Researcher: Which surface does the minibinder cover on this target, a DUF3562 domain-containing protein from Leifsonia?

The target sequence, possibly a single domain: MSDDRQNANEEDLAVEHAAERLAERFPDVPRDHIDALVEKHHEGFDGAPVRDFVPVLIEHDVKRELNARERTD

The starting binder: SPLGSEAAAEEERLLQRILREQHREALRALRKSLRRFRRNPKAVDAAQLRAGLEAIEDNRREARGRLKRRYRKLIREVEELIRAVEN

Co-folded model of the target and the binder:
């Protein structure tokens, strides 16, 4: 496991970049809604011992959730 | 809704350029992580690697051309690491 402080900063930047990609992919979804979903899923990884995949998992999970909501509307 | 052929074509080109750059960024980050994990495989959680594989496979399905092949190589390397961690 790498240096905790450097990994936390890199993780936060990668999560923000994931939110930006999601906003570009779902332009009809308000940005603050995307940010809220990203934060919700990010909090779900609190305490996870390996964090290197957290940003890609958040993007994957939010993408799945947004696609599922579109289907039920 | 995509009306008008010229506007729809331009939107598609922009989307594909954005997706290509996003995949390049993701691949760079994931390869850095893989190098770090290889240096210390005993600190790596196999369950987290498996969850990461699921997300990486989703990226591979979306990617095109050379980027898709880069994801396939990355997937094989992560699978090798999982086997090493579990042995």
């Amino acid at each position: 496991m790498s240096d905790d402080r450097q990994n936390a900063n890199e993780e936060d930047l990668a999560v923000e970049h994931a939110a930006e990609r999601l906003a570009e992919r779902f332009p009809d979804v308000p940005r603050d809604h995307i940010d809220a979903l990203v934060e919700k899923h990010h909090e779900g990884f609190d305490g996870a011992p390996v964090r290197d995949f957290v940003p890609v998992l958040i993007e994957h999970d939010v993408k799945r959730e947004l696609n599922a909501r579109e289907r039920t509307d | 809704s995509p009306l008008g052929s010229e506007a729809a074509a331009e939107e598609e080109r922009l989307l594909q350029r954005i997706l290509r750059e996003q995949h390049r960024e993701a691949l760079r980050a994931l390869r850095k992580s893989l190098r770090r994990f290889r240096r210390n495989p005993k600190a790596v959680d196999a369950a987290q690697l498996r969850a990461g594989l699921e997300a990486i496979e989703d990226n591979r399905r979306e990617a095109r051309g050379r980027l898709k092949r880069r994801y396939r190589k990355l997937i094989r390397e992560v699978e090798e690491l999982i086997r090493a961690v579990e042995n």

Modeller: The site spans helices and a loop. Target Val50, Phe53, Val56 and Leu57 offer hydrophobic surface, alongside the polar or charged His17, Glu20, Arg21, Glu24, Asp52, Glu59, His60 and Lys63. All structures and changes in binding here come from computation, not measurement. Each candidate is compared with the template, meaning the best design so far.

Researcher: What does V44L do, in a binder loop?

Modeller: The starting binder has no reliable placement on the target, so none of its residues, Val44 included, has known partners. The candidate ranks about level and is not kept. Leu44 only grazes target Val50, probably too lightly to matter.

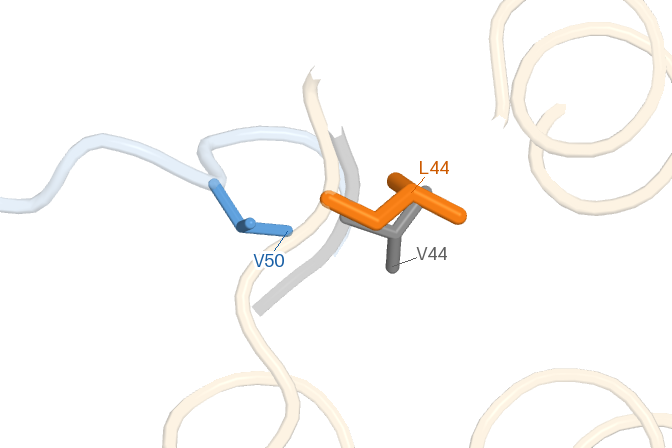
V44L is shown with target Val50, the old side chain in gray, the new one in orange and the target in blue. Dashes in these pictures mark polar contacts in a single prediction; some don't hold up in repeat predictions, and the text doesn't count them.

Researcher: And F37K, in binder helix 1?

Modeller: Phe37's contacts are unknown, and the replacement is expected to hurt. The placement stays uncertain, so contacts cannot explain the cost of trading an aromatic ring for a charge.

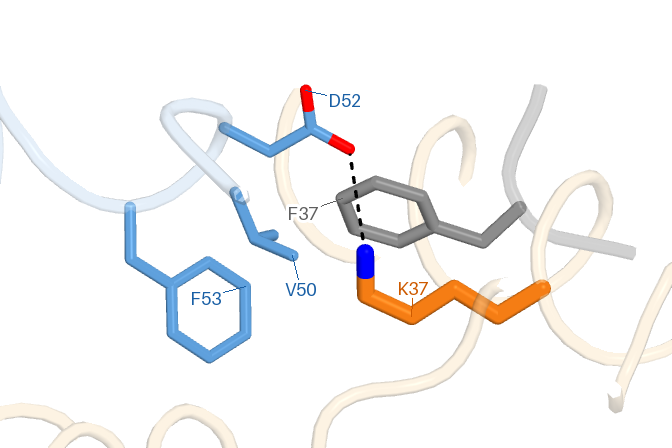
F37K is shown with target Val50, Asp52 and Phe53.

Researcher: What about shortening an acid in that helix with E25D?

Modeller: Glu25 has no assigned partner, and the change is predicted to be harmless, though no gain. Aspartate preserves the charge and leaves the pose unresolved.

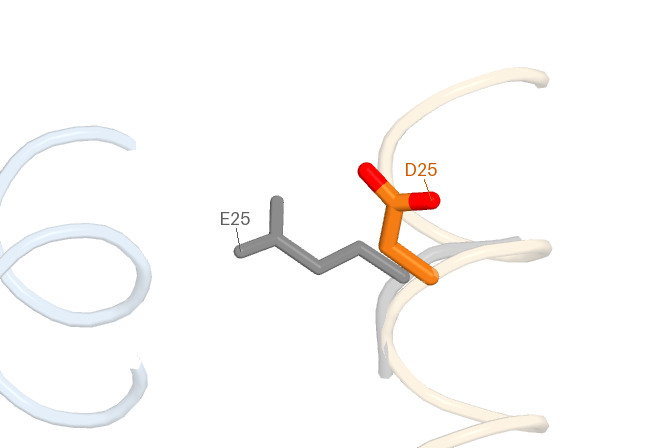
E25D is shown with the old binder laid onto the new pose and no target residue close enough to draw.

Researcher: How does F37H fare?

Modeller: Again starting from the unplaced Phe37, it ranks lower, and no dependable pose emerges. Since histidine and lysine both lose, the position may prefer a hydrophobic side chain.

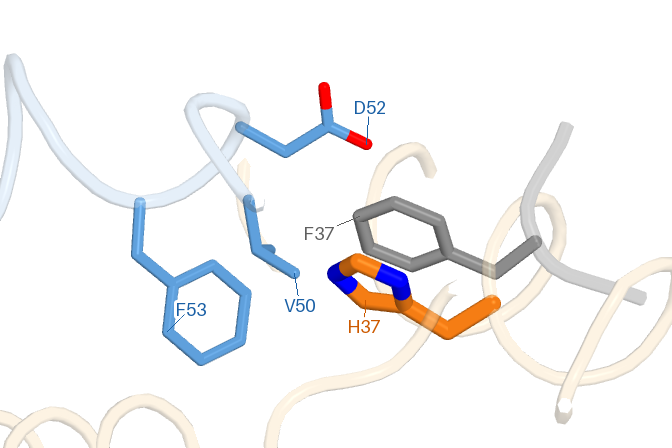
F37H is shown with target Val50, Asp52 and Phe53.

Researcher: And L3A, near the beginning of helix 1?

Modeller: Leu3 has no established contacts, and trimming it leaves the ranking about the same. The binder remains unplaced, offering no structural explanation.

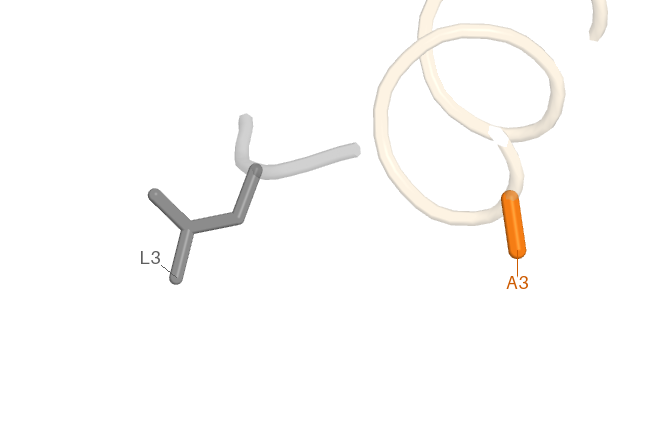
L3A is shown with the old binder overlaid on the new pose and no target residue nearby.

Researcher: What about removing a helix 1 hydroxyl with S33A?

Modeller: Ser33's partners are undetermined, and the candidate is roughly equal by the score. Alanine generally suits helices, but it does not settle the pose.

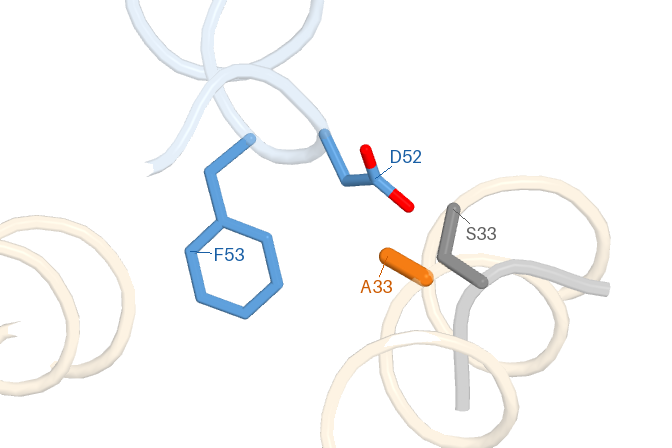
S33A is shown with target Asp52 and Phe53.

Researcher: What does A55I do in helix 2?

Modeller: Ala55 has no trustworthy contacts, and the replacement is predicted to be neutral, so it is not kept. Ile55 does rest against target Leu57 and His60, a reminder that a plausible contact need not improve a design.

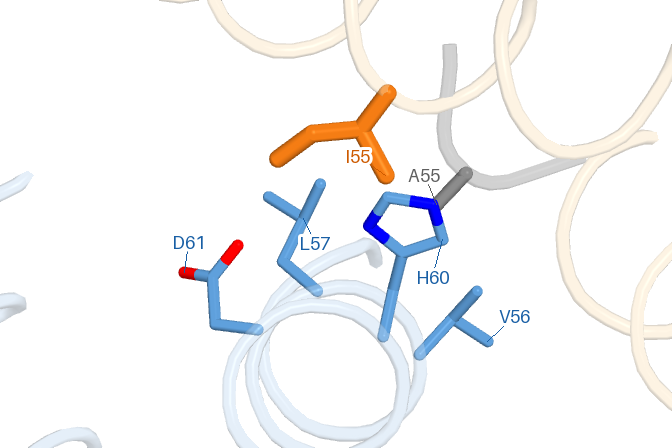
A55I is shown with target Val56, Leu57, His60 and Asp61.

Researcher: And A55T, at the same unplaced alanine?

Modeller: That is inferior by the score, with no clear pose. Threonine and isoleucine both branch near the backbone, so threonine's polarity may account for the difference.

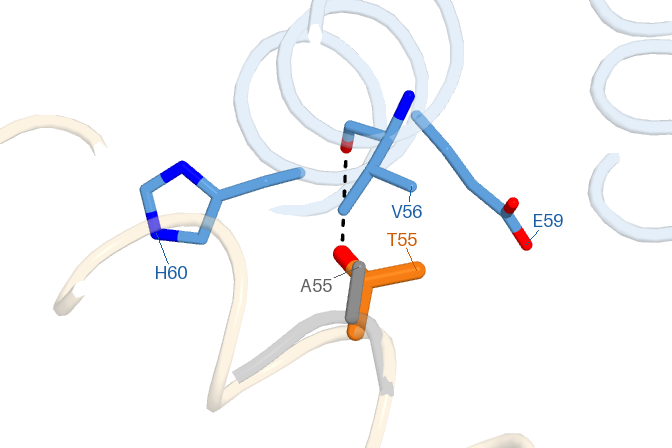
A55T is shown with target Val56, Glu59 and His60, the old binder laid onto the new pose.

Researcher: How about Q22Y, in helix 1?

Modeller: Gln22's neighbours on the target are uncertain, and tyrosine is predicted to be harmful. A bulky ring may fit less well than a flexible amide, but there is no reliable pose to confirm that.

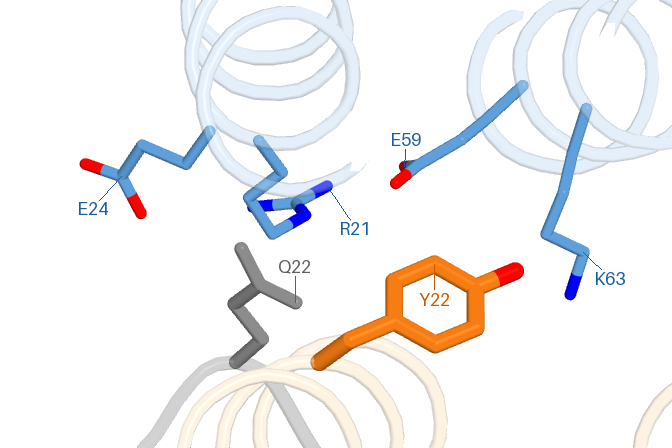
Q22Y is shown with target Arg21, Glu24, Glu59 and Lys63.

Researcher: What happens with Q48I, in helix 2?

Modeller: Gln48 likewise has no known partners. This candidate ranks higher and becomes the template. The binder now has a defined pose, with Ile48 against target Val50 and Phe53. A hydrocarbon side chain probably suits those greasy loop residues better than a polar amide, giving the binder an anchor.

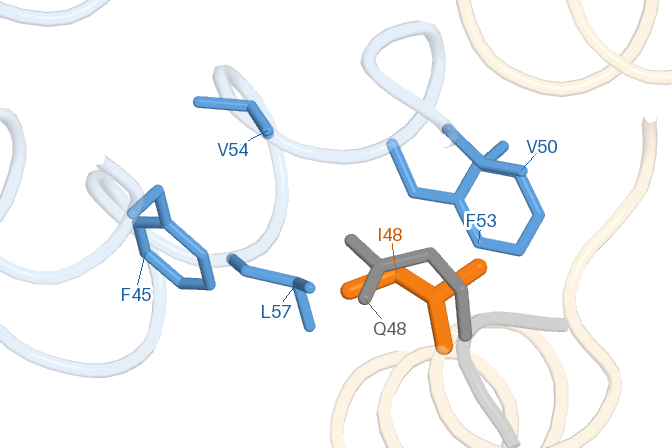
Q48I is shown with target Phe45, Val50, Phe53, Val54 and Leu57.

Researcher: With Ile48 carried forward, what does S33K do?

Modeller: Binder Ser33 hydrogen-bonds to the backbone of target Asp52 and touches Phe53. Lysine is expected to hurt, and the pose becomes uncertain again. A positive charge beside an aspartate sounds attractive, but the long chain may not fit. Alanine's neutrality in the starting binder also points toward bulk more than the missing hydroxyl.

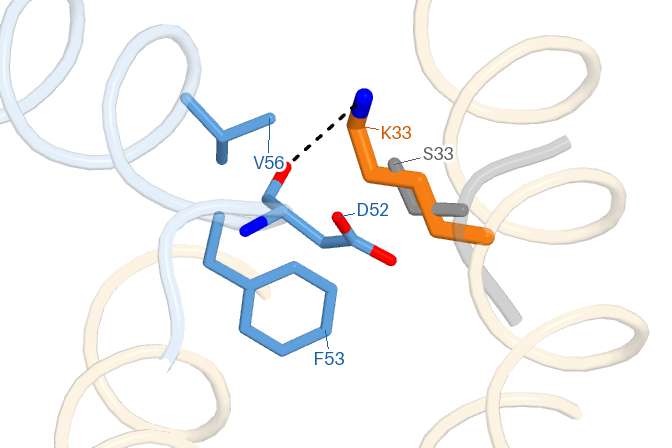
S33K is shown with target Asp52, Phe53 and Val56.

Researcher: And I48Y?

Modeller: Binder Ile48 lies against target Val50 and Phe53. Tyrosine is far superior by the score, and this becomes the template. Tyr48 keeps both contacts, reaches target Leu57 and hydrogen-bonds to the backbones of Val50 and Phe53. It likely works by covering hydrophobic side chains while satisfying the loop's polar backbone, a combination neither glutamine nor isoleucine supplies as well.

The pose also shifts, which may contribute. Binder Leu15 meets target Glu24, binder Leu19 meets target Arg21, and binder Gln22 moves its packing from target Arg21 to His17. Binder Ser33 and Ala51 lose touch with target Phe53 and Leu57, respectively.

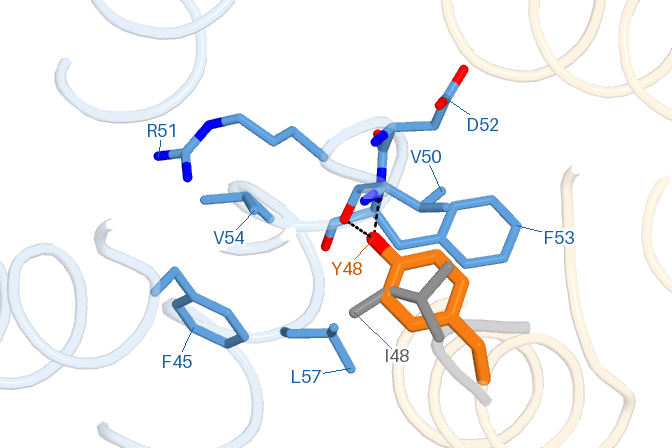
I48Y is shown with target residues including Val50, Phe53 and Leu57.

Researcher: On the Tyr48 template, how does A55V do?

Modeller: Binder Ala55 nestles against target Val56, Leu57 and His60. The candidate ranks far lower. Val55 keeps Leu57 and His60 but loses Val56, and the binder shifts. Its Leu15, Leu19 and Gln22 lose their newly gained packing, while its Ile18 meets target Glu24 and its Leu19 and Gln22 turn to target Arg25. This pose apparently leaves little room at position 55. Isoleucine may be tolerated in the starting binder because there is no settled fit to disturb.

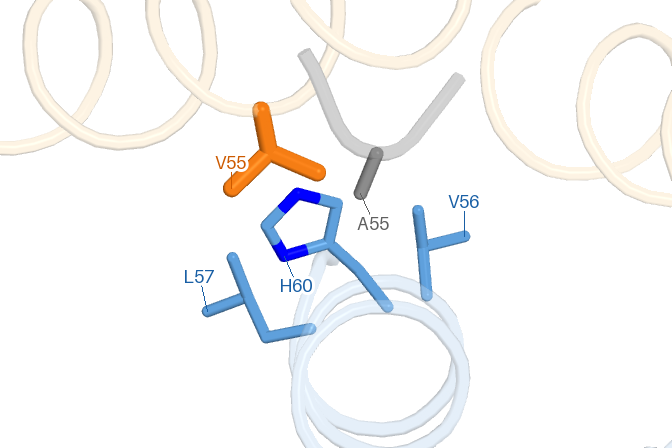
A55V is shown with target Val56, Leu57 and His60.

Researcher: What about A43L, in the binder loop?

Modeller: Ala43 just brushes target Val50. Leucine is predicted to be harmless but is not adopted. It makes the same glancing contact, suggesting a peripheral position. Binder Tyr48 loses its contact with target Leu57 at no evident cost.

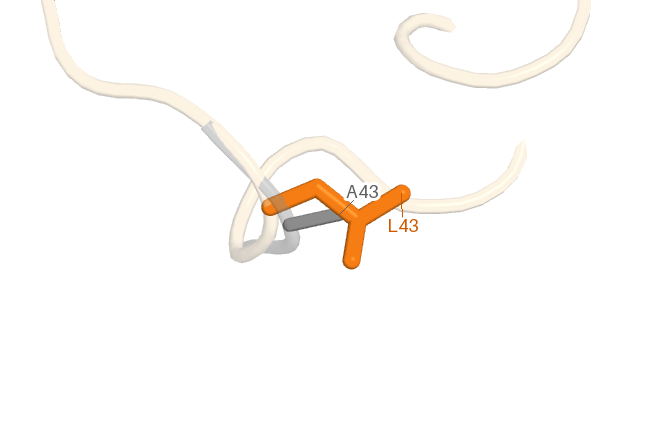
A43L is shown with no target residue close enough to draw.

Researcher: And L14K, in helix 1?

Modeller: Leu14 makes no lasting contact with the target. The candidate ranks about the same, and the template stands. Lys14 finds no steady partner either, which probably explains why the charge is tolerated.

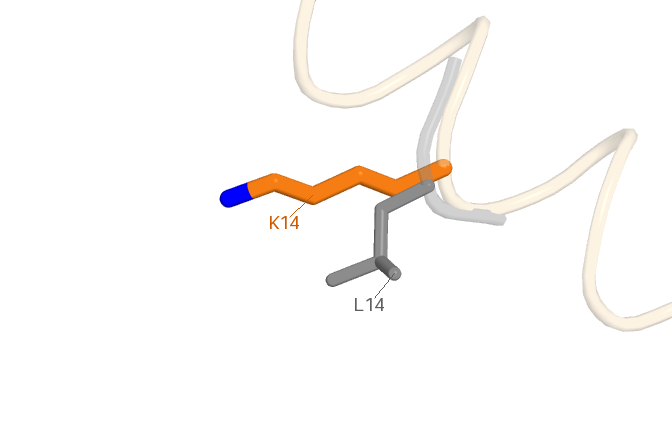
L14K is shown with no target residue nearby.

Researcher: What does L30F do, further along that helix?

Modeller: Binder Leu30 leans on target Phe53. The replacement is expected to hurt badly. Phe30 touches both Phe53 and Val56, and binder Gln22 and Ser33 regain their earlier packing against target Arg21 and Phe53, respectively. However, binder Leu15, Leu19 and Gln22 lose their respective contacts with target Glu24, Arg21 and His17. The larger ring seems to gain local contact at the expense of the fit elsewhere along helix 1.

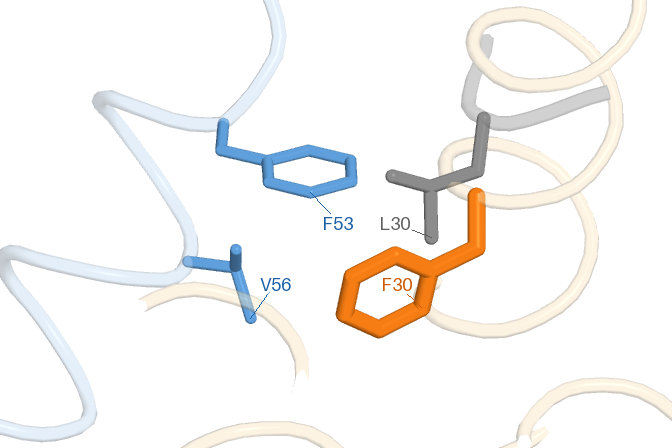
L30F is shown with target Phe53 and Val56.

Researcher: How does Q22L fare?

Modeller: Binder Gln22 lies against target His17 and hydrogen-bonds to Glu20 and Arg21. Leucine is far inferior by the score. It touches all three, and its backbone bonds to Arg21, but its side chain cannot form hydrogen bonds. Glutamine's amide both donates and accepts them, which likely suits this charged pair. Tyrosine's loss in the starting binder is consistent with that preference.

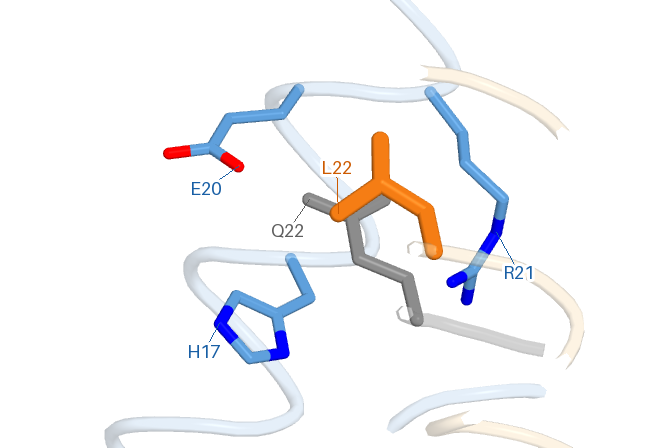
Q22L is shown with target His17, Glu20 and Arg21.

Researcher: And the charge reversal R70E, in helix 3?

Modeller: Arg70 has no persistent target contact, and the replacement is predicted to be neutral, so it is not kept. Glu70 also lacks a partner, suggesting that the position lies outside the interface.

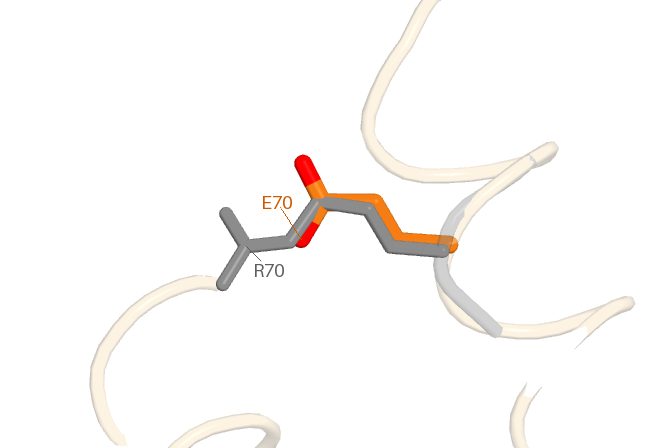
R70E is shown with no target residue close enough to draw.

Researcher: Which design is best overall?

Modeller: The Tyr48 template, which ranks far higher than the start and has a confidently predicted interface. Its only net replacement is Q48Y, reached through isoleucine.

Its sequence: SPLGSEAAAEEERLLQRILREQHREALRALRKSLRRFRRNPKAVDAAYLRAGLEAIEDNRREARGRLKRRYRKLIREVEELIRAVEN

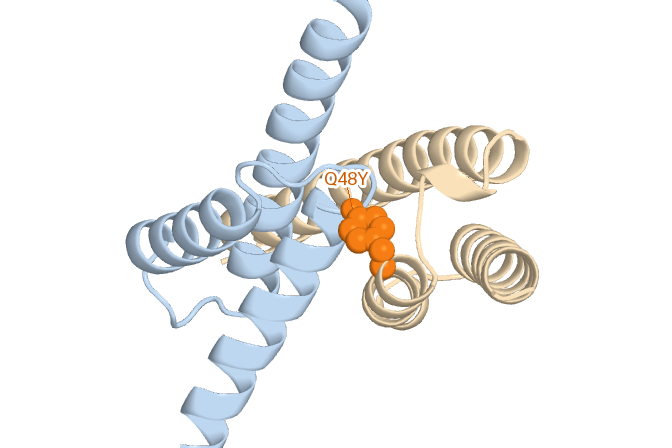
The whole final complex is shown with the target in pale blue, the binder in pale orange and the Q48Y side chain as orange spheres.

Researcher: What does this target want from a binder?

Modeller: The predictions favor tyrosine at binder position 48, covering target Val50, Phe53 and Leu57 while bonding to the loop backbone. Binder Leu30, Phe37 and Leu49 join it around target Phe53. They also favor a small alanine at 55, against target Val56, Leu57 and His60, and glutamine at 22 for target Glu20 and Arg21.

The modelled interface has further support. Binder Leu15 and Leu19 rest on target Glu24 and Arg21, and binder Ser33 and Arg36 engage target Asp52 through a hydrogen bond and a salt bridge. Binder Glu25, Asp58 and Glu62 pair with target His17, His60 and Lys63, respectively, although Glu62 also sits near the like-charged target Glu59. Most of these supporting positions are untested, so their individual worth is uncertain.

In the binder, the predictions argue against lysine or histidine at 37, lysine at 33, phenylalanine at 30, valine or threonine at 55, and leucine or tyrosine at 22. They favor a hydrophobic, hydrogen-bonded hold on the target loop, with no added bulk that unseats helix 1.